How does an antibody grip a surface that is partly greasy and partly charged? This site on the tRNA-binding domain of cytoplasmic methionine–tRNA ligase from Arabidopsis thaliana mixes leucines, valines and methionines with loops bearing both acids and bases. A binder has to cover the nonpolar groups without stranding the polar ones away from water.

The target sequence: TMARLDIRVGKIVKAEKHPKADALYVEEIDVGGGEIRTVVSGLVKYIPLEEMQNRMVCVLCNLKPAKMRDIVSQAMVLAASSSDGSKVELVEPPKTANIGERVT

The starting antibody Fv, our first baseline: VH: QVQLVQSGAEVKKPGASVKVSCKASGYDFLQYNMHWVRQAPGQGLEWMGYIVTIFGTVKYNEKFKGKATMTSDTSASTAYMELSSLRSDDTAVYYCARSFYALRDMDYWGQGTTVTVSS VL: DIVMTQSPSTLSASVGDRVTITCKASQSIDDFLAWYQQKPGKAPKLLISDATYLESGVPSRFSGSGSGTEFTLTISSLQPDDFATYFCQQTYLNPFTFGQGTKLEIK

Computed backbone of the complex, before any changes:
């Protein structure tokens, strides 16, 4: 079970399309203290690649690693969708937040 | 090993309600959204909505708003769907199915729960 | 609501045949289309996502094509295990509607 969510402010330092899945990105996300996590996300159809780069994001860090089409994802980047599903956007941390800061 | 195990068959009278459960195991519950899909006898598949497990928010097919209530219990890795004011045309098999966060392709399905509404 | 229309509704075929099932959307859905197989008494099984991506563990005789409004599922050489009902689903806009199904029967 998961009793508490470990959500941190992170920065996408590199994003690219997943080599084996058209709908997936692979991101390298700085979650503080020089810790870089590989994250797989299903955002290709909603967010252009250039808009993924250098983005400040909210990252759920206490998930078990999961293999997604041969790439291990070590966290989850948070996104929200519109009610009809036509738009999906990254959840943004406050502009003053520091990378690695826990969201309480 | 991914599993989605649904609660057992239900027989209900018109006007009653039913709550179907879907217990997930073998993966991180919060990485996947949970959909509900129904199939009336001899009919095709009908998408009812999904719950965004990380946030607990629900995206309903408008047709089922007010009829279905979708919830989840993250600590138990379990999704629920309650159907209210049951009518005979609510008789169907109800499936839960997961999709990866932000995707909508349902890559694993529960075994289905038969709900029969008869007087 | 986006209406998904499959054809044919029923298809009779023999082991070894090549079959094609078509799914037409009432408006463009780009490549937001999934194909499922369902056997009697069983839950559906995802075969293809994003119109063309073959899911892990699905035999290579299955393939999908199309974009926009017209999509096909092709089975290149039918096997006994392939006799089932097939559904397409658009995954573009809520509600994520299914086609009415195509029942593939032994001739």
């Amino acid at each position: 079970t998961m009793a508490r969510l470990d959500i941190r402010v992170g920065k996408i330092v590199k994003a690219e399309k997943h080599p084996k899945a058209d709908a997936l990105y692979v991101e390298e996300i700085d979650v503080g203290g020089g810790e870089i996590r590989t994250v797989v996300s299903g955002l290709v159809k909603y967010i252009p690649l250039e808009e993924m780069q250098n983005r400040m994001v909210c990252v759920l860090c206490n998930l078990k690693p999961a293999k997604m089409r041969d790439i291990v994802s070590q966290a989850m980047v948070l996104a929200a969708s519109s009610s009809d599903g036509s738009k999906v956007e990254l959840v943004e941390p406050p502009k003053t937040a520091n990378i690695g800061e826990r969201v309480t | 090993q991914v599993q989605l195990v649904q609660s057992g068959a239900e027989v209900k009278k018109p006007g009653a309600s039913v709550k179907v459960s879907c217990k997930a195991s073998g993966y991180d519950f919060l990485q996947y959204n949970m959909h509900w899909v129904r199939q009336a006898p001899g009919q095709g598949l009908e998408w009812m909505g999904y719950i965004v497990t990380i946030f607990g928010t629900v995206k309903y097919n408008e047709k089922f708003k007010g009829k279905a209530t979708m919830t989840s219990d993250t600590s138990a890795s379990t999704a629920y769907m309650e159907l209210s004011s049951l009518r005979s045309d609510d008789t169907a098999v109800y499936y839960c199915a997961r999709s990866f966060y932000a995707l909508r392709d349902m890559d694993y399905w529960g075994q289905g729960t038969t709900v029969t509404v008869s007087s | 609501d986006i209406v998904m229309t499959q054809s044919p509704s029923t298809l009779s075929a023999s082991v070894g045949d090549r079959v094609t099932i078509t799914c037409k959307a009432s408006q463009s859905i780009d490549d937001f289309l999934a194909w499922y197989q369902q056997k009697p008494g069983k839950a559906p099984k995802l075969l293809i996502s994003d119109a063309t991506y073959l899911e892990s563990g699905v035999p290579s005789r299955f393939s999908g094509s199309g974009s926009g409004t017209e999509f096909t599922l092709t089975i290149s050489s039918l096997q006994p295990d392939d006799f089932a009902t097939y559904f397409c689903q658009q995954t573009y806009l809520n509600p994520f509607t299914f086609g009415q199904g195509t029942k593939l029967e032994i001739k």

Numbering is sequential along each chain. Binder residues carry VH or VL, and unprefixed residues belong to the target. All structures and binding outcomes here are computational estimates, and none has been measured.

## Round 1: VL 32

What happens when VL F32Q trades a ring in CDR-L1 for an amide?

Result: The modelled interaction gets weaker, and the baseline stays. VL Phe32 rests against target Lys45 and Tyr46, whereas glutamine keeps only Lys45. The ring probably covers this patch better, although several VH contacts also shift.

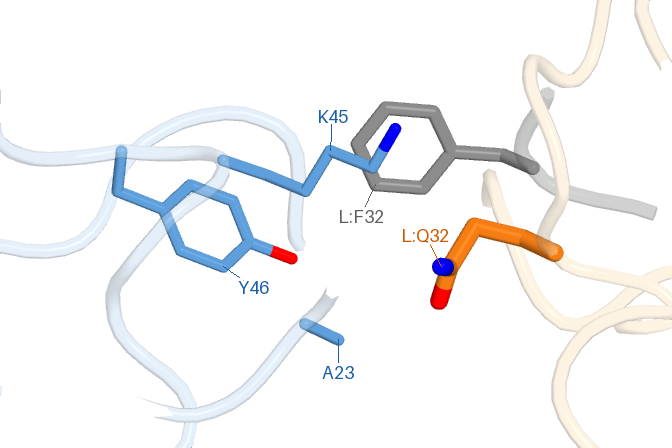
VL F32Q beside target Lys45 and Tyr46, with the old side chain gray, the new one orange and target residues blue. Only one of the repeated predictions is pictured each time, with dashes for its possible hydrogen bonds; the text goes by what most predictions agree on, which may be fewer bonds.

## Round 2: VL 53

How does an acid fare in CDR-L2, with VL Y53E?

Result: The modelled interaction becomes much weaker, so the edit is set aside. VL Tyr53 lies against target Arg69 and hydrogen-bonds to it. Glutamate could in principle pair with arginine, but this variant has no reliable pose to explain its result.

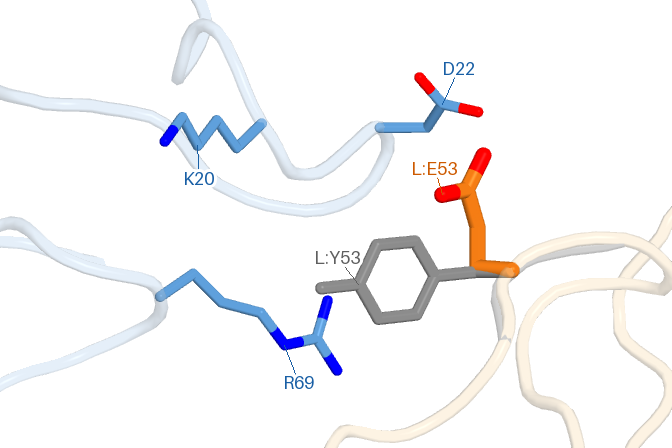
VL Y53E, overlaid on the baseline pose, near target Lys20, Asp22 and Arg69.

## Round 3: VH 30 and 104

What if VH L30N/R104N puts asparagine into both CDR-H1 and CDR-H3?

Result: The pair greatly weakens the modelled interaction and is dropped. In the baseline, VH Leu30 touches Leu60, while VH Arg104 packs against and hydrogen-bonds to Tyr46 and the Gly85 backbone. The variant cannot be placed confidently, and we cannot divide the blame.

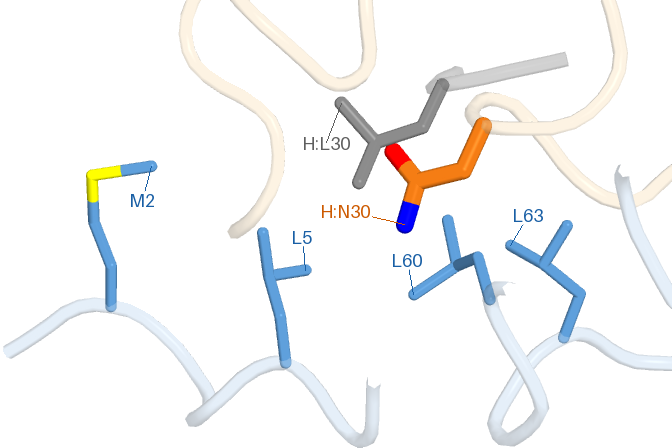
VH L30N near target Met2, Leu5, Leu60 and Leu63.

## Round 4: VH 28

Does one extra methylene matter, as in VH D28E in CDR-H1?

Result: The modelled interaction gets stronger, giving a new baseline. Both acids lie against Leu63 and Lys64 and hydrogen-bond to the Lys64 backbone, so local contacts do not explain the gain. Elsewhere, VH Tyr101 picks up packing and a backbone hydrogen bond at Val77, which may contribute.

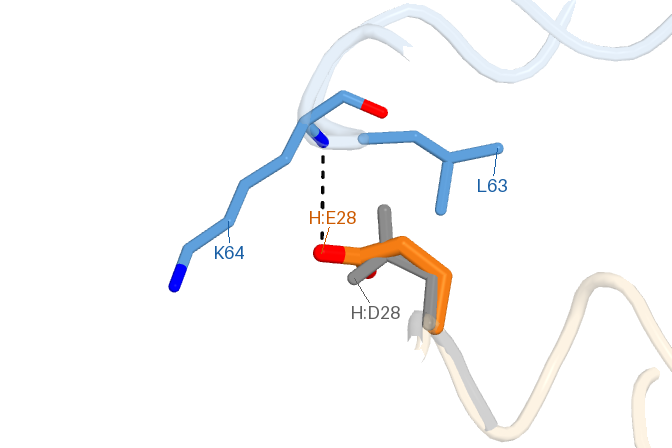
VH D28E beside target Leu63 and Lys64.

## Round 5: VH 30 and VL 53

What comes of VH L30I/VL Y53A, which moves a branch and removes a ring?

Result: We get a much weaker modelled interaction and keep the baseline. VH Leu30 only grazes Leu5 and Met76 at this stage, while VL Tyr53 engages Arg69 in ways alanine cannot. That loss is a plausible cause, but neither edit is isolated and no dependable pose emerges.

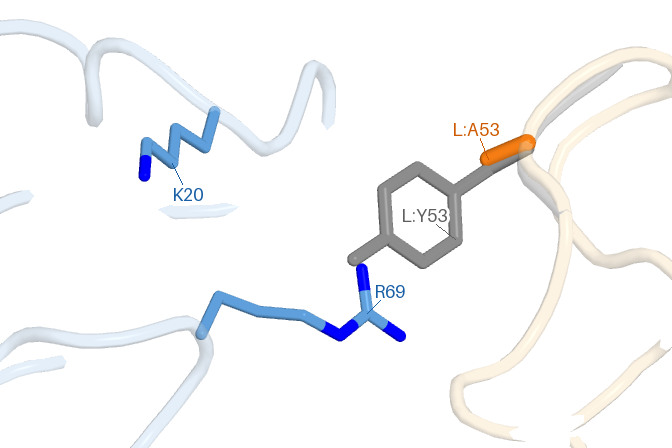
VL Y53A, overlaid on the baseline pose, near target Lys20 and Arg69.

## Round 6: VL 55

What does shortening a CDR-L2 acid do, with VL E55D?

Result: The modelled interaction is about the same, and the baseline stands. VL Glu55 forms a salt bridge with Arg69, whereas aspartate makes no lasting target contact. The bridge seems to add little, as is common for ion pairs competing with water.

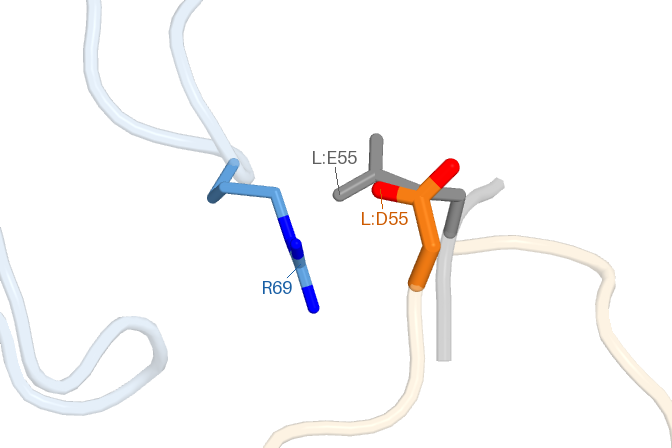
VL E55D and target Arg69.

## Round 7: VH 30 and 54

Suppose VH L30V/I54Y shrinks a CDR-H1 side chain and enlarges one in CDR-H2: which way does the balance tip?

Result: The modelled interaction gets far weaker, and neither edit is kept. VH Val30, like the leucine, only brushes the target. VH Tyr54 extends beyond isoleucine's Met76 contact to Leu5, Leu60 and Leu78, but CDR-H3 loses packing on Val77 and Tyr46. Perhaps the pair disturbs the fit elsewhere by more than it gains locally.

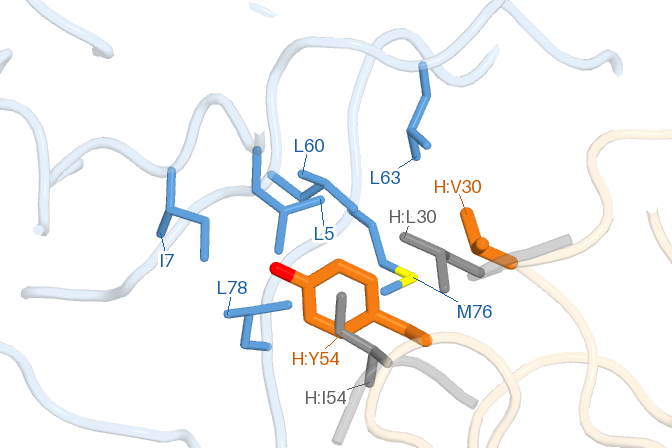
VH L30V/I54Y among target Leu5, Leu60, Leu63, Met76 and Leu78.

## Round 8: VH 104

What happens when VH R104G removes a CDR-H3 side chain altogether?

Result: A much weaker modelled interaction leaves the baseline in place. Arginine's hydrogen bonds and packing at Tyr46 and Gly85 vanish, and glycine makes no steady contact. New hydrogen bonds from VH Lys59 to Ser81 and Ser82 evidently do not compensate.

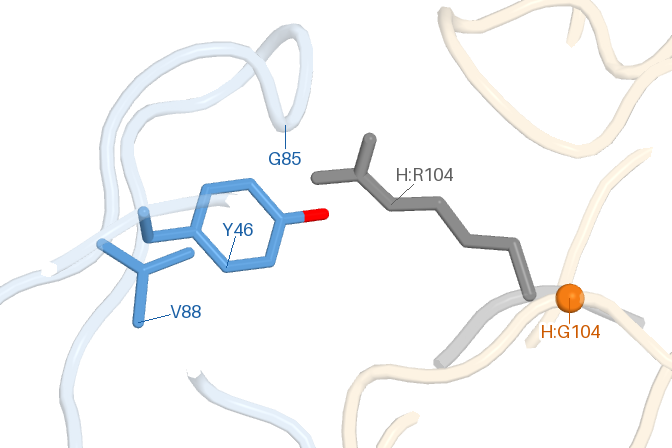
VH R104G near target Tyr46, Gly85 and Val88.

## Round 9: VH 104

And what about a hydrophobic side chain there, with VH R104L?

Result: Again the modelled interaction is far weaker, and arginine stays. Leucine finds no stable partner, and other VH contacts with Leu63, Met76 and Val40 disappear. Together with glycine, this suggests that the position needs arginine's reach and hydrogen-bond donors.

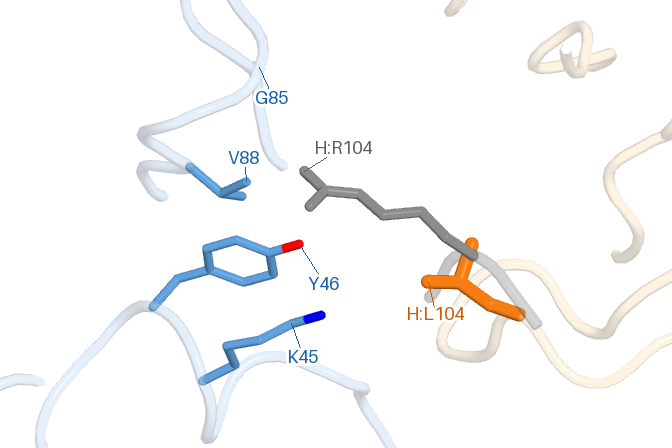
VH R104L near target Lys45, Tyr46, Gly85 and Val88.

## Round 10: VH 31 and VL 53

What would you expect from VH Q31M/VL Y53E, a methionine in CDR-H1 alongside the CDR-L2 acid?

Result: The modelled interaction gets much stronger, and both edits enter the baseline. VH Met31 keeps glutamine's contact with Leu63 and adds Ala66 and Met76, suitable company for a flexible nonpolar chain. VL Glu53 replaces tyrosine's contacts at Arg69 with a salt bridge. It also packs against Ala21 and Asp22 and hydrogen-bonds to the Asp22 backbone, despite the nearby like charge. VH Phe55 gains Leu78.

Recall that VL Y53E alone fares badly in round 2. Its effect appears to depend on context, which now includes VH Glu28 and VH Met31. Methionine is not tested alone, so the credit belongs to the pair.

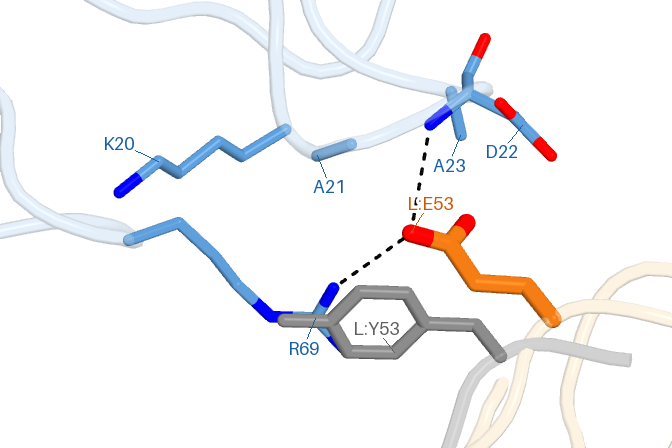
VL Y53E beside target Ala21, Asp22 and Arg69.

## Round 11: VH 30

How does CDR-H1 respond to another acid, with VH L30E?

Result: The edit makes the modelled interaction much weaker and is discarded. VH Leu30 touches Met2 in this baseline. Glutamate meets Leu63 instead, and VH Glu28 loses its hydrogen bond to the Lys64 backbone. A charge beside nonpolar residues, and close to another acid, is probably costly.

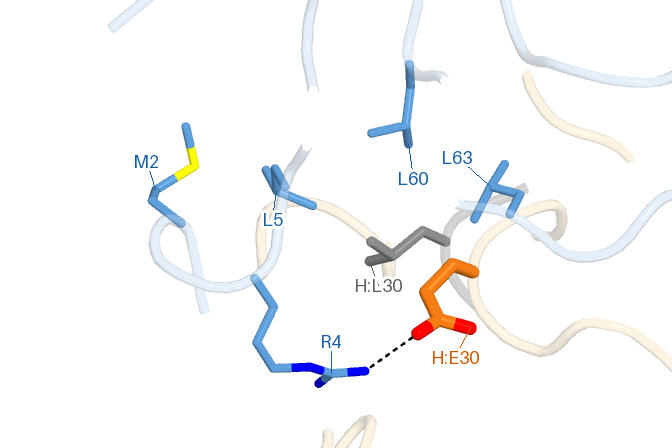
VH L30E near target Met2, Leu5, Leu60 and Leu63.

## Round 12: VL 53 and 55

What if VL E53H/E55W exchanges two CDR-L2 acids for rings?

Result: The modelled interaction weakens, so both acids stay. VL His53 touches and hydrogen-bonds to Asp22 but lacks the Arg69 salt bridge and Ala21 contact. VL Trp55 only skims Arg69, as the glutamate now does. The lost bridge may matter, though the edits are not separated.

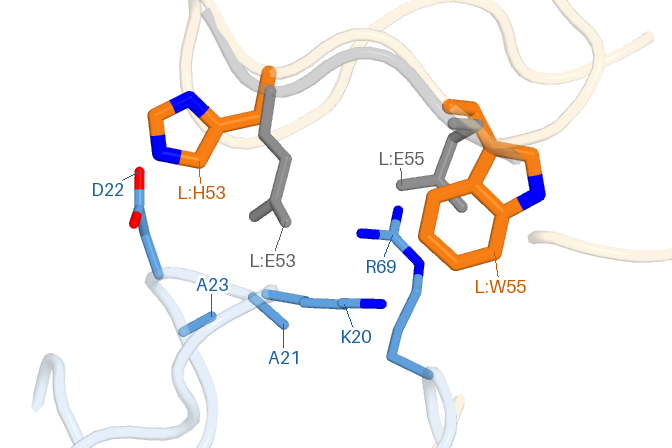
VL E53H/E55W near target Ala21, Asp22 and Arg69.

## Round 13: VH 101

What does a smaller ring do in CDR-H3, with VH Y101H?

Result: A stronger modelled interaction makes this the new baseline. VH Tyr101 is by now touching only Met76. Histidine keeps that contact, adds Ser41 and Leu43, and hydrogen-bonds to the backbones of Gly42 and Val77. Its compact ring, with two nitrogens, seems well matched to these backbone groups. Next door, VH Ala102 gains Tyr46 and Val88.

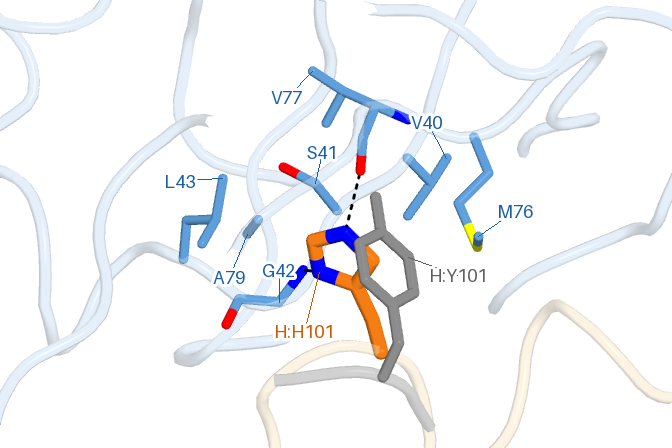
VH Y101H among target Ser41, Gly42, Leu43, Met76 and Val77.

## Round 14: VH 101

And a larger ring system in the same place, with VH H101W?

Result: The modelled interaction turns far weaker, and histidine is retained. Tryptophan lies against Met76, Leu78 and Ala79 but makes neither backbone hydrogen bond. VH Leu30, VH Met31 and VH Phe55 also lose packing, suggesting that the bulk unsettles the wider fit.

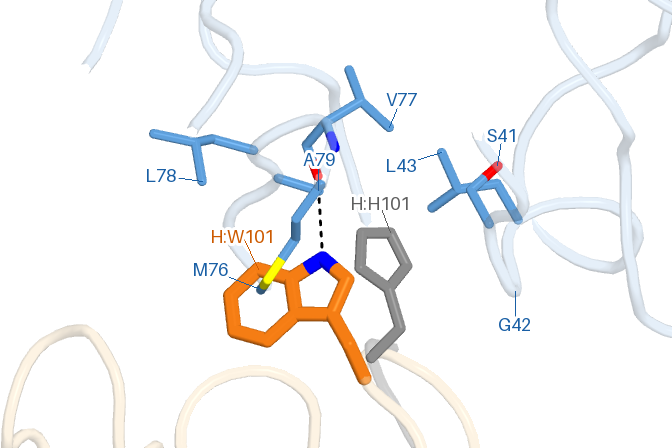
VH H101W near target Gly42, Met76, Val77, Leu78 and Ala79.

## Round 15: VL 32

Does adding a hydroxyl in CDR-L1, with VL F32Y, make a difference?

Result: The modelled interaction is essentially unchanged, and the baseline keeps phenylalanine. Tyrosine preserves the packing on Lys45 and Tyr46 and adds a hydrogen bond to the Lys45 backbone, while VL Asp31 loses its backbone hydrogen bond to that lysine. With round 1, this points to the ring as the useful feature.

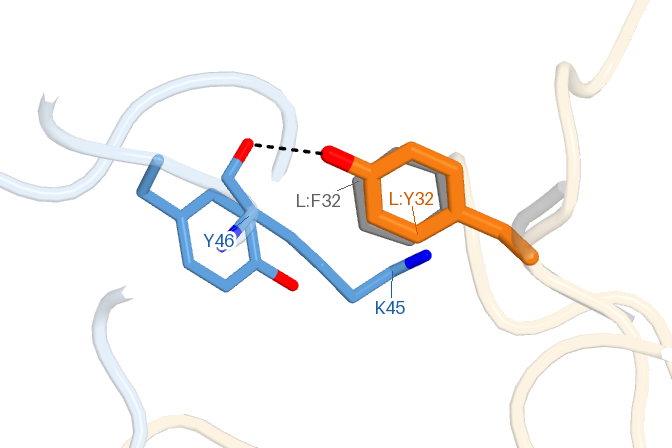
VL F32Y beside target Lys45 and Tyr46.

## Round 16: VH 28

With its surroundings altered, how does CDR-H1 take the reversal VH E28D?

Result: The modelled interaction gets weaker, so glutamate remains. Both acids again touch Leu63 and Lys64 and make the same backbone hydrogen bond. The preference agrees with round 4, but the contacts do not account for it.

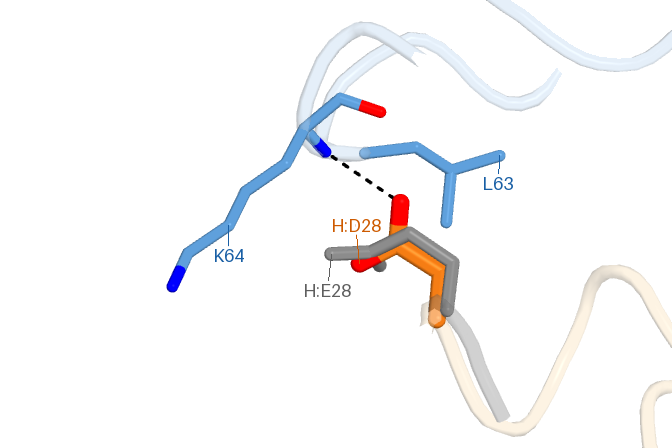
VH E28D beside target Leu63 and Lys64.

## Round 17: VL 31

What follows when VL D31Q removes a charge from CDR-L1?

Result: The modelled interaction holds roughly steady, and the edit is not adopted. Glutamine gives up aspartate's salt bridge with Lys45 but keeps the backbone hydrogen bond. The bridge looks dispensable, perhaps because VL Asp50 can also pair with that lysine.

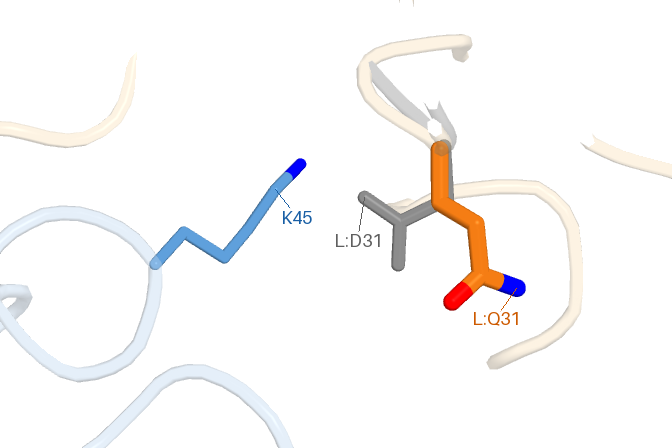
VL D31Q and target Lys45.

## Round 18: VH 100

What happens when VH F100N puts a small amide in place of a CDR-H3 ring?

Result: The modelled interaction becomes far weaker, and the baseline holds. VH Phe100 nestles among Leu24, Val40, Ser41 and Met68. Asparagine is probably too small and polar for this mostly hydrophobic cluster, though the variant gives no trustworthy pose to inspect.

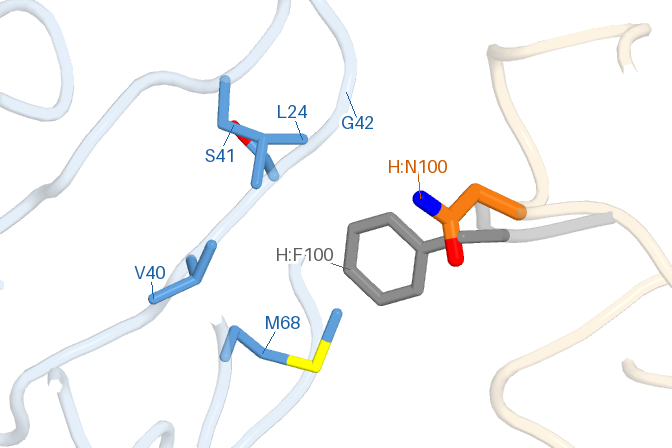
VH F100N, overlaid on the baseline pose, among target Leu24, Val40, Ser41 and Met68.

## What does this target want?

The best design in the series comes from round 13 and carries VH D28E/Q31M/Y101H with VL Y53E. Its modelled interaction is much stronger than that of the start, and its interface is predicted with confidence.

Its sequence: VH: QVQLVQSGAEVKKPGASVKVSCKASGYEFLMYNMHWVRQAPGQGLEWMGYIVTIFGTVKYNEKFKGKATMTSDTSASTAYMELSSLRSDDTAVYYCARSFHALRDMDYWGQGTTVTVSS VL: DIVMTQSPSTLSASVGDRVTITCKASQSIDDFLAWYQQKPGKAPKLLISDATELESGVPSRFSGSGSGTEFTLTISSLQPDDFATYFCQQTYLNPFTFGQGTKLEIK

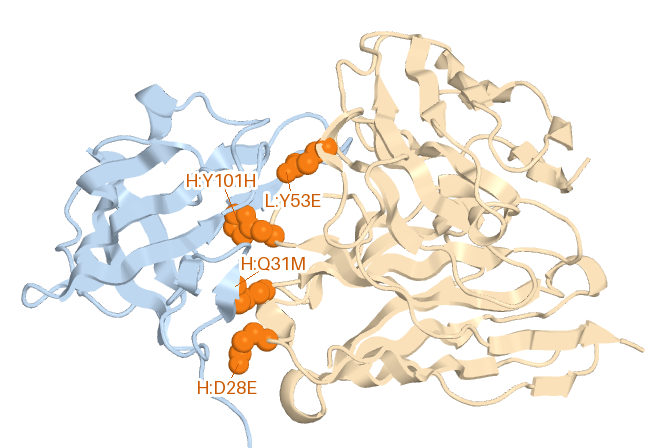
The final complex, with the target pale blue, the binder pale orange and side chains that differ from the start as orange spheres.

The predictions favor a CDR-H3 that combines nonpolar packing with well-placed hydrogen bonds. That means phenylalanine at VH 100 against Leu24, Val40 and Met68, compact histidine at VH 101 for the Gly42 and Val77 backbones, and arginine at VH 104 to reach Tyr46 and Gly85.

Around this core, they favor glutamate over aspartate at VH 28 and an aromatic ring at VL 32 over Lys45 and Tyr46. Methionine at VH 31, against Leu63, Ala66 and Met76, is favored together with glutamate at VL 53, facing Arg69. The salt bridges from VL 31 and VL 55 appear to matter little.

The models argue against a negative charge at VH 30, tryptophan at VH 101, a small polar residue at VH 100, glycine or leucine at VH 104, and the VH L30V/I54Y pair. They also caution against judging an edit by its local contacts alone, since its predicted value can depend on the rest of the interface.